Side-chain replacements in a nanobody designed against ribosomal protein uS17

The target is the bacterial small ribosomal subunit protein uS17: MNASKKKDSNSKIVTGVVVSNKMDKTAVVAIERLEQHALYKKRIRKTTKLSVHDPENSCNIGDIIAIRETRPISKCKSWALVEVLTKSKIVD

The starting binder is a nanobody, numbered sequentially along its chain: EVQLVESGGGVVQPGGSLRLSCVASRITIRYNIMAWYRQTPGNQRDWLATIMPAGLTVYADSVKGRFTVSRDNAKNTVYLQMNSLRPEDTALYYCRDNNKDYWGQGTLVTVSS

Modelled complex:
């Protein structure tokens, strides 16, 4: 049976904030990541903006979302929406 | 129990500035995603700004460039600096902890013409 081991689809789930949703099926999401600074030997948080596949156009600016890394969907898009964790719009 | 307490609201003329504070108790906000909202009577709460644990900020288009969210982890406090205030900024302003889904009671801002 399948002896070659595909990487488990257990790709990292990352939380980010939607910063733009103007493109069709694409949200721009900002994430924070931990980096170790060579001089200080301490972890330093940095931010990165990513293009995230959102096929249903469900993301709104300000939403807190879960995303995962995927095979490249396009040149600049290798992340996909997993779910919206907290909506920026509140309906009372 | 967890409390978020907003303060710093008041009456200000158009073009003026205010700084709102949101002090958290019984939780540490250092690792939490915090947000500011506002509401006028009869309307839904409008999202204004979010601050991530490491300091990333995101703003609604209506306030971008005029409002700045920040935090002071030592004081367990989130701030909203509001500049160039307009009459349409008149509202009840709320602080939200997005991780725990807690809200403050709100602080009133009135921008009178």
């Amino acid at each position: 049976m399948n002896a070659s081991k595909k990487k488990d689809s257990n790709s990292k789930i990352v939380t980010g904030v939607v910063v733009s949703n103007k493109m069709d099926k694409t949200a721009v999401v900002a994430i924070e990541r931990l980096e170790q600074h060579a001089l200080y030997k301490k972890r330093i948080r940095k931010t990165t903006k990513l293009s995230v596949h959102d096929p249903e156009n469900s993301c709104n600016i300000g939403d807190i979302i879960a995303i995962r890394e995927t095979r490249p969907i396009s040149k600049c898009k290798s992340w996909a929406l997993v779910e919206v964790l907290t909506k920026s719009k509140i309906v009372d | 129990e967890v409390q978020l307490v907003e303060s710093g609201g008041g009456v200000v003329q158009p073009g003026g500035s205010l700084r709102l504070s949101c002090v958290a108790s019984r939780i540490t906000i250092r690792y939490n995603i915090m947000a500011w909202y506002r509401q006028t009577p009869g309307n839904q709460r409008d999202w204004l700004a979010t601050i991530m644990p490491a300091g990333l900020t995101v703003y609604a288009d209506s306030v971008k460039g005029r409002f700045t969210v920040s935090r002071d982890n030592a004081k367990n406090t989130v701030y909203l600096q509001m500049n160039s205030l307009r009459p349409e900024d008149t509202a009840l302003y709320y602080c939200r902890d997005n991780n725990k889904d807690y809200w403050g009671q709100g602080t009133l801002v009135t921008v009178s013409s």

The site combines target strands with a loop near the C-terminus. In the binder's CDR2, M52, A54, G55, L56 and V58 cover target V17, V19, A30, E32, R45 and T47. Binder I33 in CDR1 rests on target I64, and N98 in CDR3 on target T86, while framework residues Y37, W47 and W103 meet target I61, G62, S88 and I90. All structures and binding changes described here are computed predictions, not experimental observations.

The first step replaces L with Y at position 56 in CDR2, and predicted binding is stronger. Tyrosine keeps leucine's packing on target A30 and T47, although several CDR2 contacts with target V17 and E32 disappear. Farther away, binder Q44 and D46 engage target K89, and binder R45 forms a backbone hydrogen bond with target I90. The gain may therefore reflect how the whole nanobody settles. This variant becomes the running best.

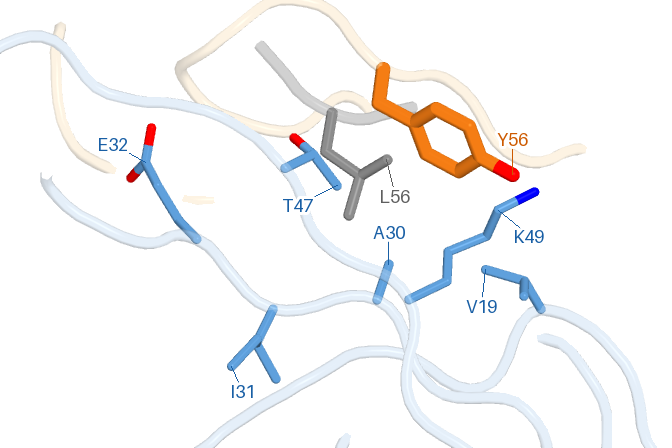
L to Y at position 56 near target A30, E32 and T47, with the old side chain gray, the new one orange and target residues blue. Throughout, dashed lines are the polar contacts of just the one model drawn; the discussion ignores those that don't recur across predictions.

Replacing A with Q at position 54 in CDR2 and R with Y at position 96 in CDR3 leaves predicted binding about level. Glutamine still lies against target R45 but lacks alanine's backbone hydrogen bond to target E32. Tyrosine reproduces arginine's packing and hydrogen bond with target T86, so that contact seems not to require a positive charge. The running best is unchanged.

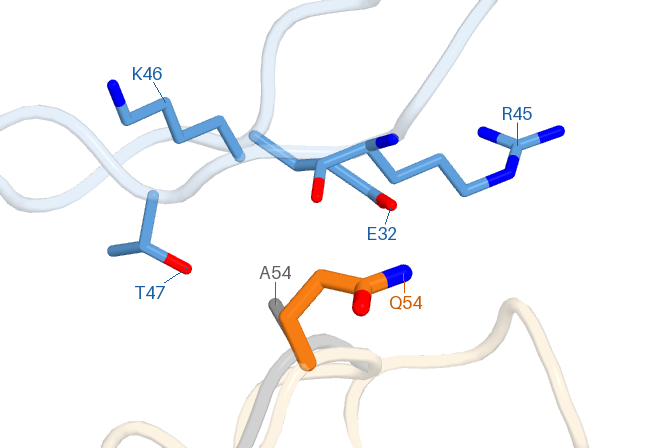
A to Q at position 54, with target E32 and R45.

The next step pairs Y to W at position 56 with N to L at position 98, and is expected to reduce affinity sharply. The old residues rested on target A30 and T47 and on target I64, respectively. The variant cannot be placed reliably on the target, so contacts cannot apportion the loss. Both replacements are discarded.

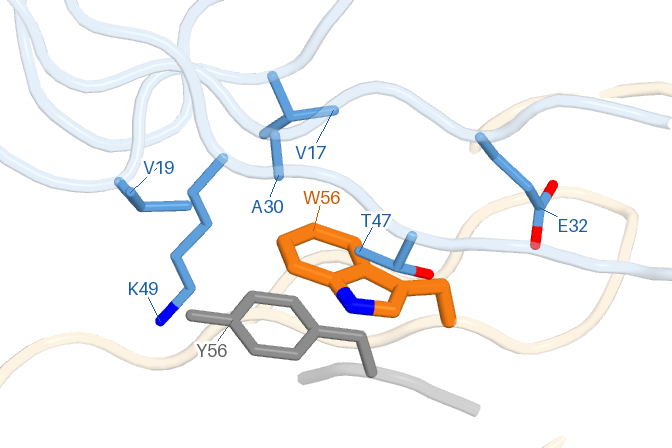
Y to W at position 56, with target A30, E32 and T47.

With Y to W at position 56 as the only replacement, the design scores below the running best. Tryptophan retains target A30 and T47 and also reaches V19 and K49, so wider coverage brings no benefit. The loss is milder than in the paired step, which suggests that L98 added harm there. Tyrosine stays.

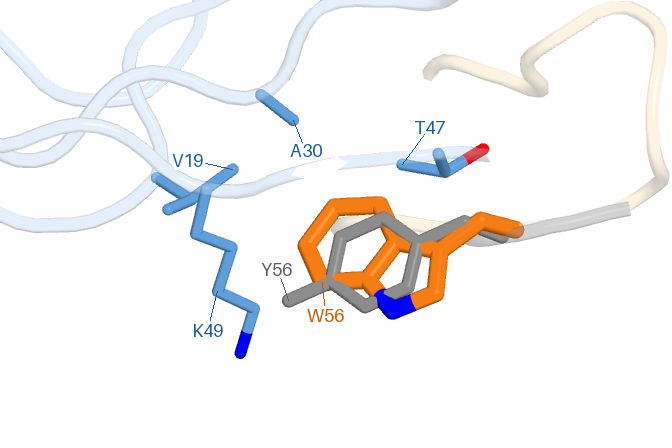
Y to W at position 56, with target V19, A30, T47 and K49.

Changing P to H at position 53 in CDR2 gives a poorer predicted binder. Proline packed against target E32, which histidine only grazes. Neighbouring CDR2 residues recover contacts with target V17 and E32, but binder Q44 leaves target K89 and binder R96 leaves target T86. Losing proline's rigidity may shift the pose, and the replacement is dropped.

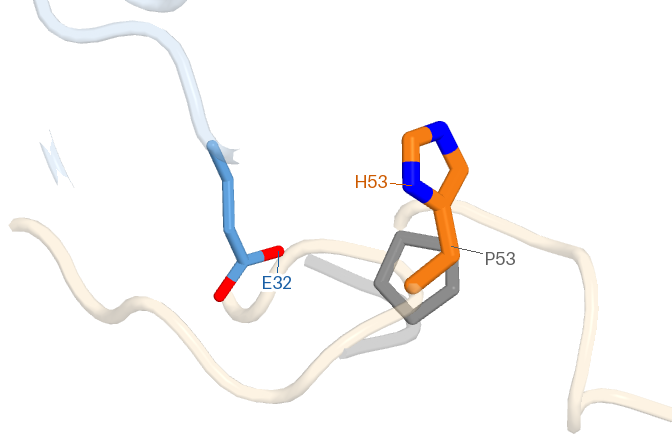
P to H at position 53 beside target E32, with the old binder laid onto the new pose.

After T to Y at position 50 in CDR2, predicted binding is much weaker. Threonine hardly reached target V17, whereas tyrosine packs against target V17, G62 and I64 and hydrogen-bonds to the G62 backbone. Meanwhile binder R96 loses its hold on target T86. A large ring here may prop the surfaces apart, and threonine is retained.

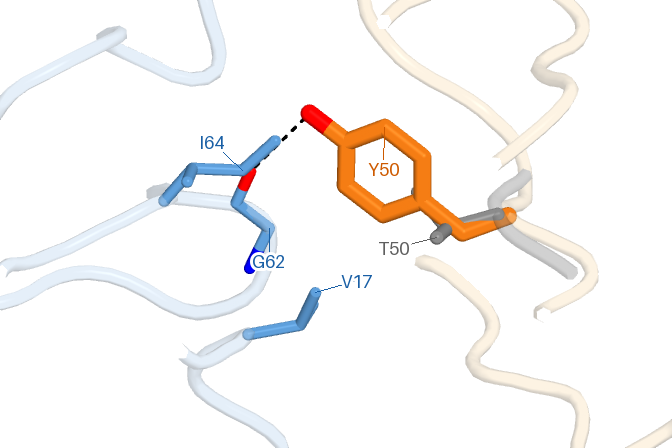
T to Y at position 50, with target V17, G62 and I64.

Replacing Y with K at position 56 is expected to reduce affinity greatly. No dependable pose emerges. Although lysine might seem a natural partner for nearby target E32, it removes the ring that covered target A30 and T47 and brings a positive charge toward target K49. It is not kept.

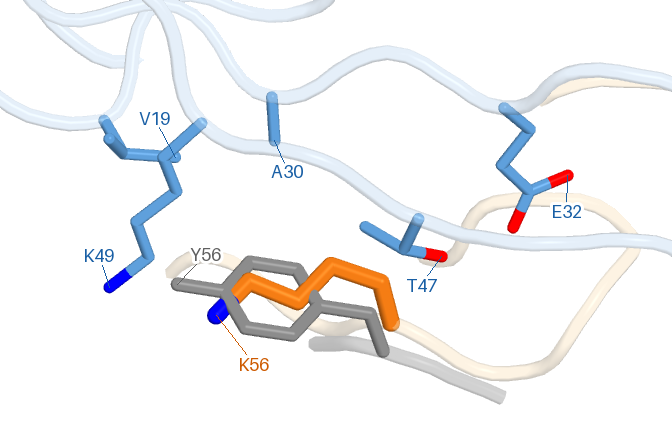
Y to K at position 56, with target A30, E32, T47 and K49.

The combination of V to G at position 58 in CDR2 and R to S at position 96 scores far below the running best. Valine packed on target V19 and arginine engaged target T86, but neither smaller residue maintains a contact. Binder M52 regains target V17, evidently without compensating. Either truncation could be responsible, and both are set aside.

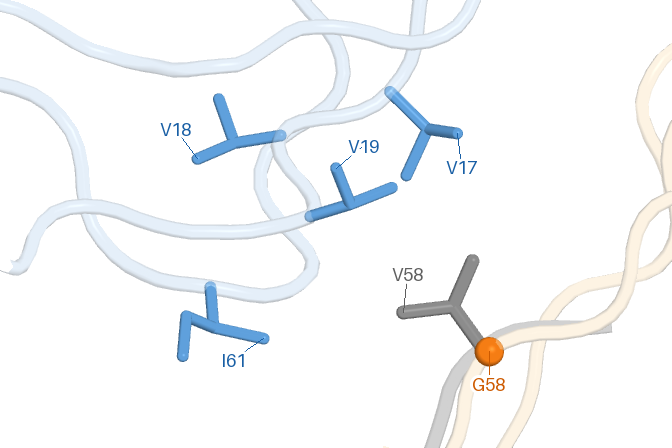
V to G at position 58, with target V17 and V19.

A to F at position 54 is expected to enhance affinity. Alanine's packing was limited to target R45. Phenylalanine spreads over target E32, R33, L34 and R45, keeps the backbone hydrogen bond to E32 and adds one to R45. Binder M52 and G55 also regain target V17 and E32, respectively. The flat ring plausibly suits the hydrocarbon portions of these long side chains. This design is the new running best.

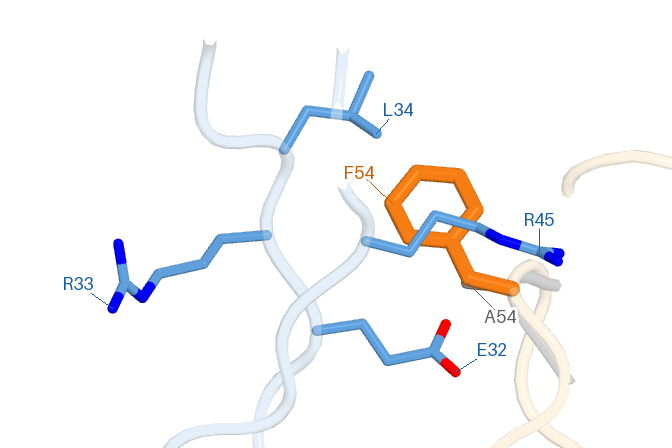
A to F at position 54 among target E32, R33, L34 and R45, with the old binder laid onto the new pose.

When F is changed to H at position 54, predicted binding is weaker. Histidine stays on target E32 and R45 but trades R33 and L34 for K46 and T47, hydrogen-bonding to the latter. Contacts shift elsewhere too, with binder I33 leaving target I64 and binder Y37 losing its bond to target K87. The smaller, polar ring seems to favor a different seating, so phenylalanine remains.

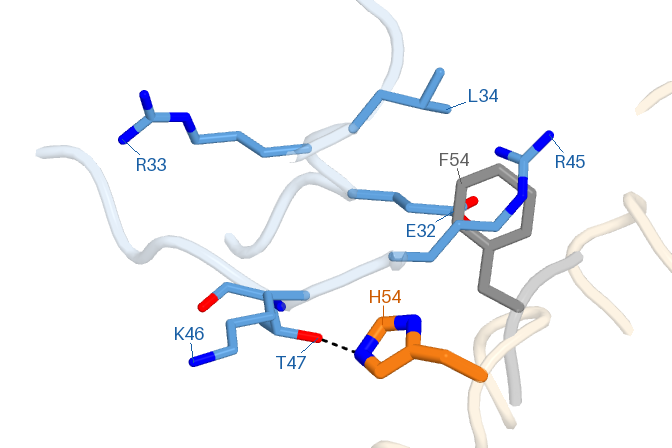
F to H at position 54, with target E32, R33, R45 and T47.

Y to K at position 56, now alongside F54, yields a far poorer predicted binder. In the running best, tyrosine packs on target A30, E32 and T47 and bonds to E32 through its backbone. With lysine the pose is again uncertain, so F54 does not appear to rescue it, and it is rejected.

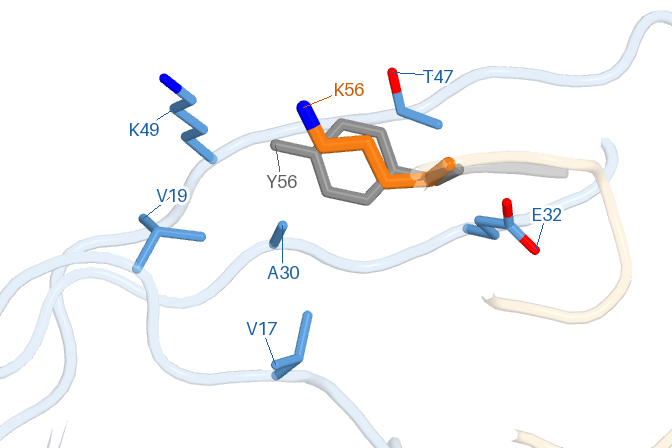
Y to K at position 56, with target A30, E32, T47 and K49.

In the same background, Y to W at position 56 scores far below the running best. Tryptophan preserves tyrosine's contacts and adds target V19 and K49. However, binder G55 loses its backbone bond to target E32, and the salt bridge from binder D46 to target K89 breaks. The larger ring may fit only by displacing the binder. Tyrosine is kept.

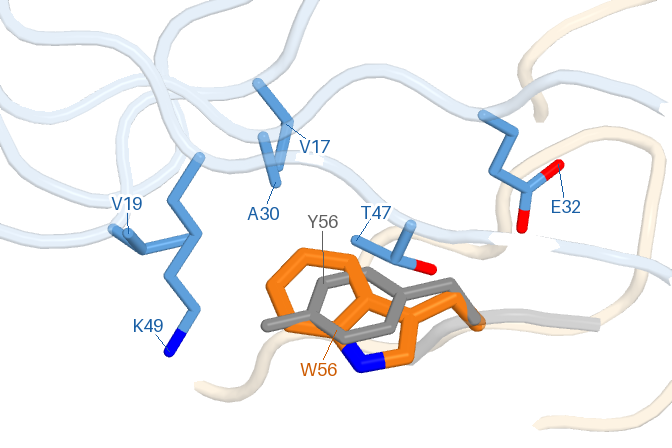
Y to W at position 56, with target V19, A30, E32, T47 and K49.

Together, F to R at position 54 and G to K at position 55 make predicted binding much weaker. Arginine keeps hydrogen bonds to target E32 and R45 but packs only on R45, and lysine loses glycine's backbone bond to E32. Binder I33 and Y37 also shed contacts. Added positive charge near target R33 and R45 may be unfavorable, though neither replacement is isolated. Neither is carried forward.

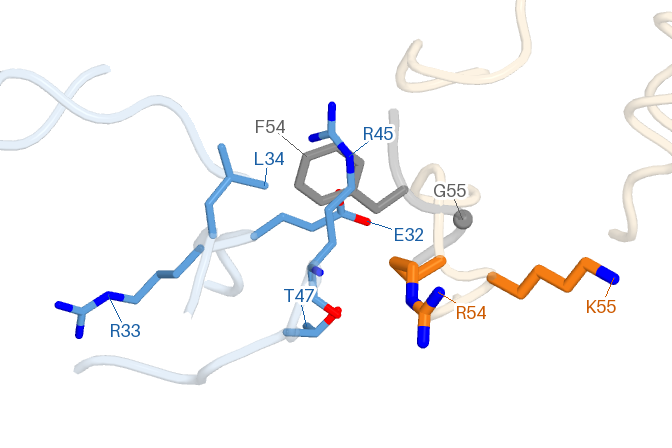
F to R at position 54 and G to K at position 55, with target E32, R33 and R45.

P to I at position 53 scores about the same as the running best. Proline now only brushes target E32, while isoleucine, which has a free backbone NH, forms a backbone hydrogen bond with it. New bonds from binder Y37 and R96 to the target backbone accompany losses at target S88 and K89. Proline is evidently dispensable, but with no net gain it stays.

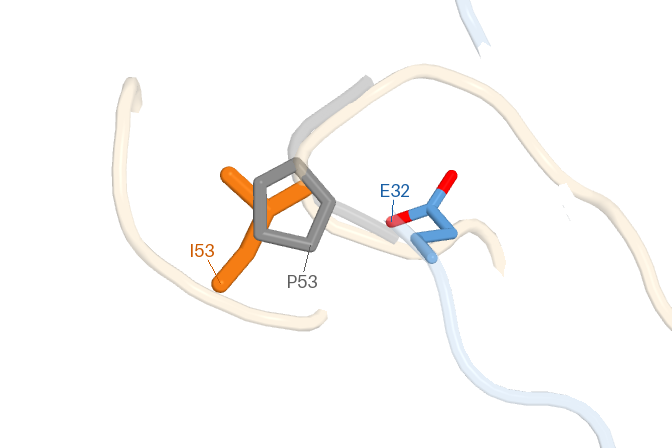
P to I at position 53, with target E32.

With G to N at position 55, expected affinity is essentially unchanged. Asparagine preserves the backbone hydrogen bond to target E32, although binder M52 slips off target V17. Asparagine often tolerates the turn conformations that glycine adopts, which may explain the neutral result. The running best keeps glycine.

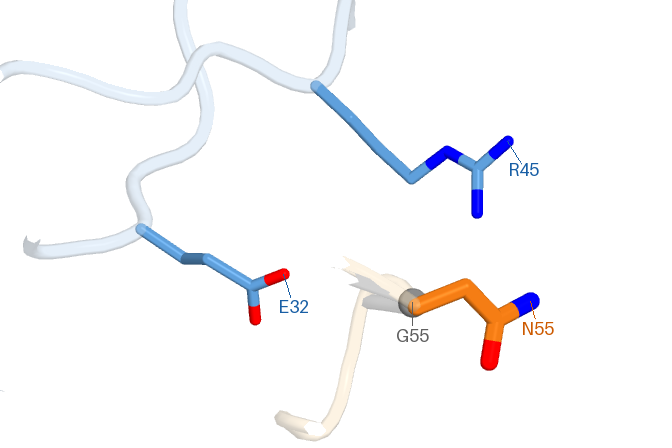
G to N at position 55, with target E32 and R45.

Replacing N with D at position 98 and K with G at position 100, both in CDR3, produces a better predicted binder. Asparagine packed on target I64 and T86, whereas aspartate keeps I64 and hydrogen-bonds to T86. Position 100 has no lasting target contact before or after. The new bond may help, as may less positive charge facing a basic protein, but the two replacements cannot be separated. Both enter the running best.

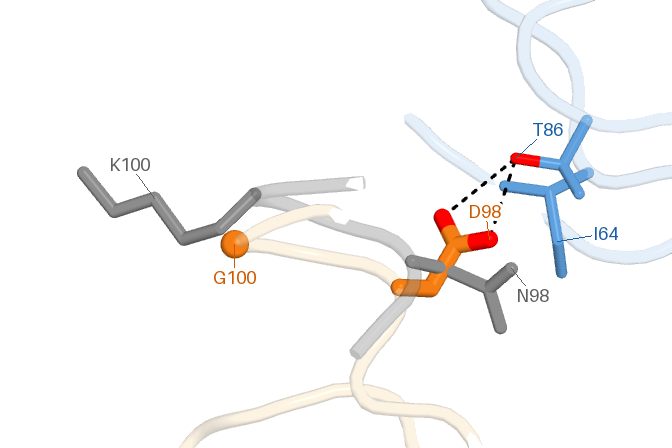
N to D at position 98 and K to G at position 100, with target I64 and T86.

N to H at position 32 in CDR1 makes no appreciable difference to predicted binding. Neither residue holds a contact with the target, consistent with a position outside the interface. The replacement is not adopted.

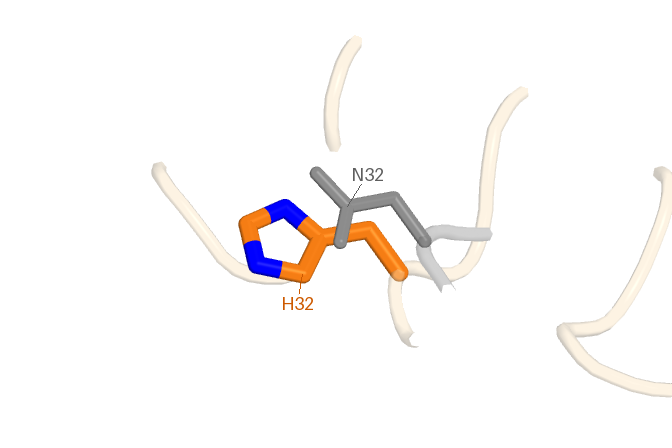
N to H at position 32, with no target residue close enough to be drawn.

D to Q at position 98 is expected to reduce affinity. The longer, neutral glutamine still packs on target I64 but loses the hydrogen bond to T86. Despite new contacts with target V19 and K87, binder Q39, Q44 and R45 lose interactions with target D92, K89 and I90, respectively. This supports a role for aspartate itself, which is retained.

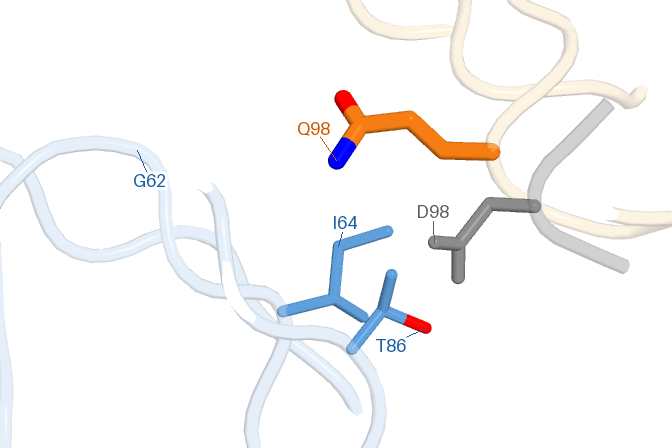
D to Q at position 98, with target I64 and T86.

F to L at position 54 gives much weaker predicted binding. Phenylalanine lay across target E32, R33 and R45, and the leucine variant has no credible pose to compare. Hydrophobicity alone seems insufficient, although contacts cannot explain so large a loss at a position where alanine was tolerated. Phenylalanine stays.

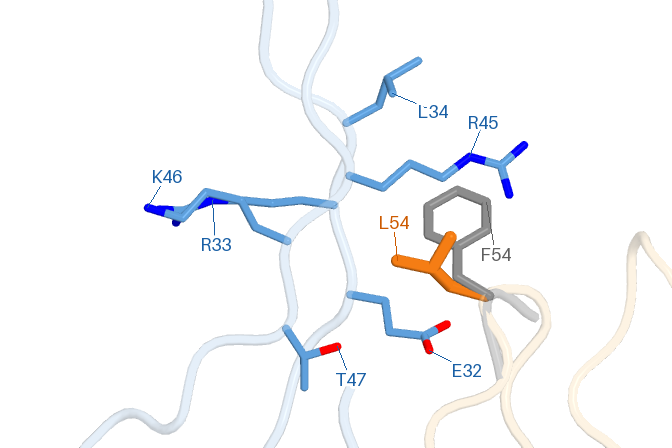
F to L at position 54 near target E32, R33 and R45, with the variant laid onto the earlier design's pose.

The overall best design carries F54, Y56, D98 and G100. Its modelled interface is confident, and its predicted binding is far stronger than that of the starting nanobody.

Its sequence is: EVQLVESGGGVVQPGGSLRLSCVASRITIRYNIMAWYRQTPGNQRDWLATIMPFGYTVYADSVKGRFTVSRDNAKNTVYLQMNSLRPEDTALYYCRDDNGDYWGQGTLVTVSS

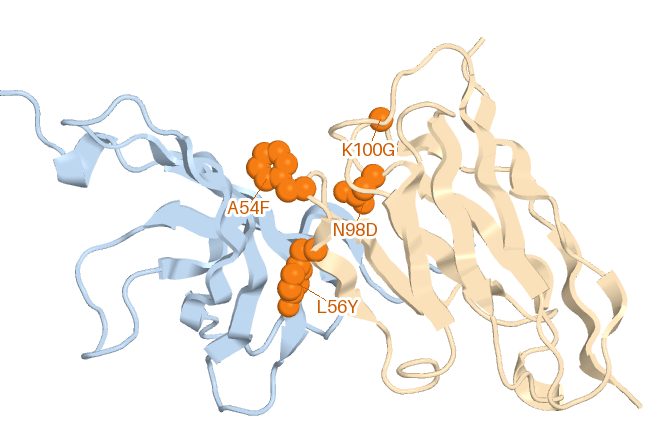
The final complex, with the target pale blue, the binder pale orange and side chains that differ from the start as orange spheres.

Against this target, the predictions favor a CDR2 with specific aromatic residues: phenylalanine at 54 over target E32, R33 and R45, and tyrosine at 56 over target A30, E32 and T47. Backbone hydrogen bonds from binder positions 54 to 56 secure target E32, while nonpolar M52 and V58 cover target V17 and V19. In CDR3 they favor a short, acidic residue at 98 beside target I64 and T86, found here together with glycine at 100, and a residue at 96 long enough to reach T86. The framework completes the interface, with binder Y37, W47 and W103 packing around target S88 and I90, and binder D46 and R45 pairing with target K89 and D92, although these positions were not varied.

The predictions disfavor tyrosine's bulk at 50, histidine at 53, histidine or leucine at 54, tryptophan or lysine at 56 and glutamine at 98. They also argue against making 54 and 55 both basic, or shortening 58 and 96 together. Above all, they favor side chains that fit locally while preserving the distant contacts, since extra packing at one position repeatedly accompanies a poorer predicted binder.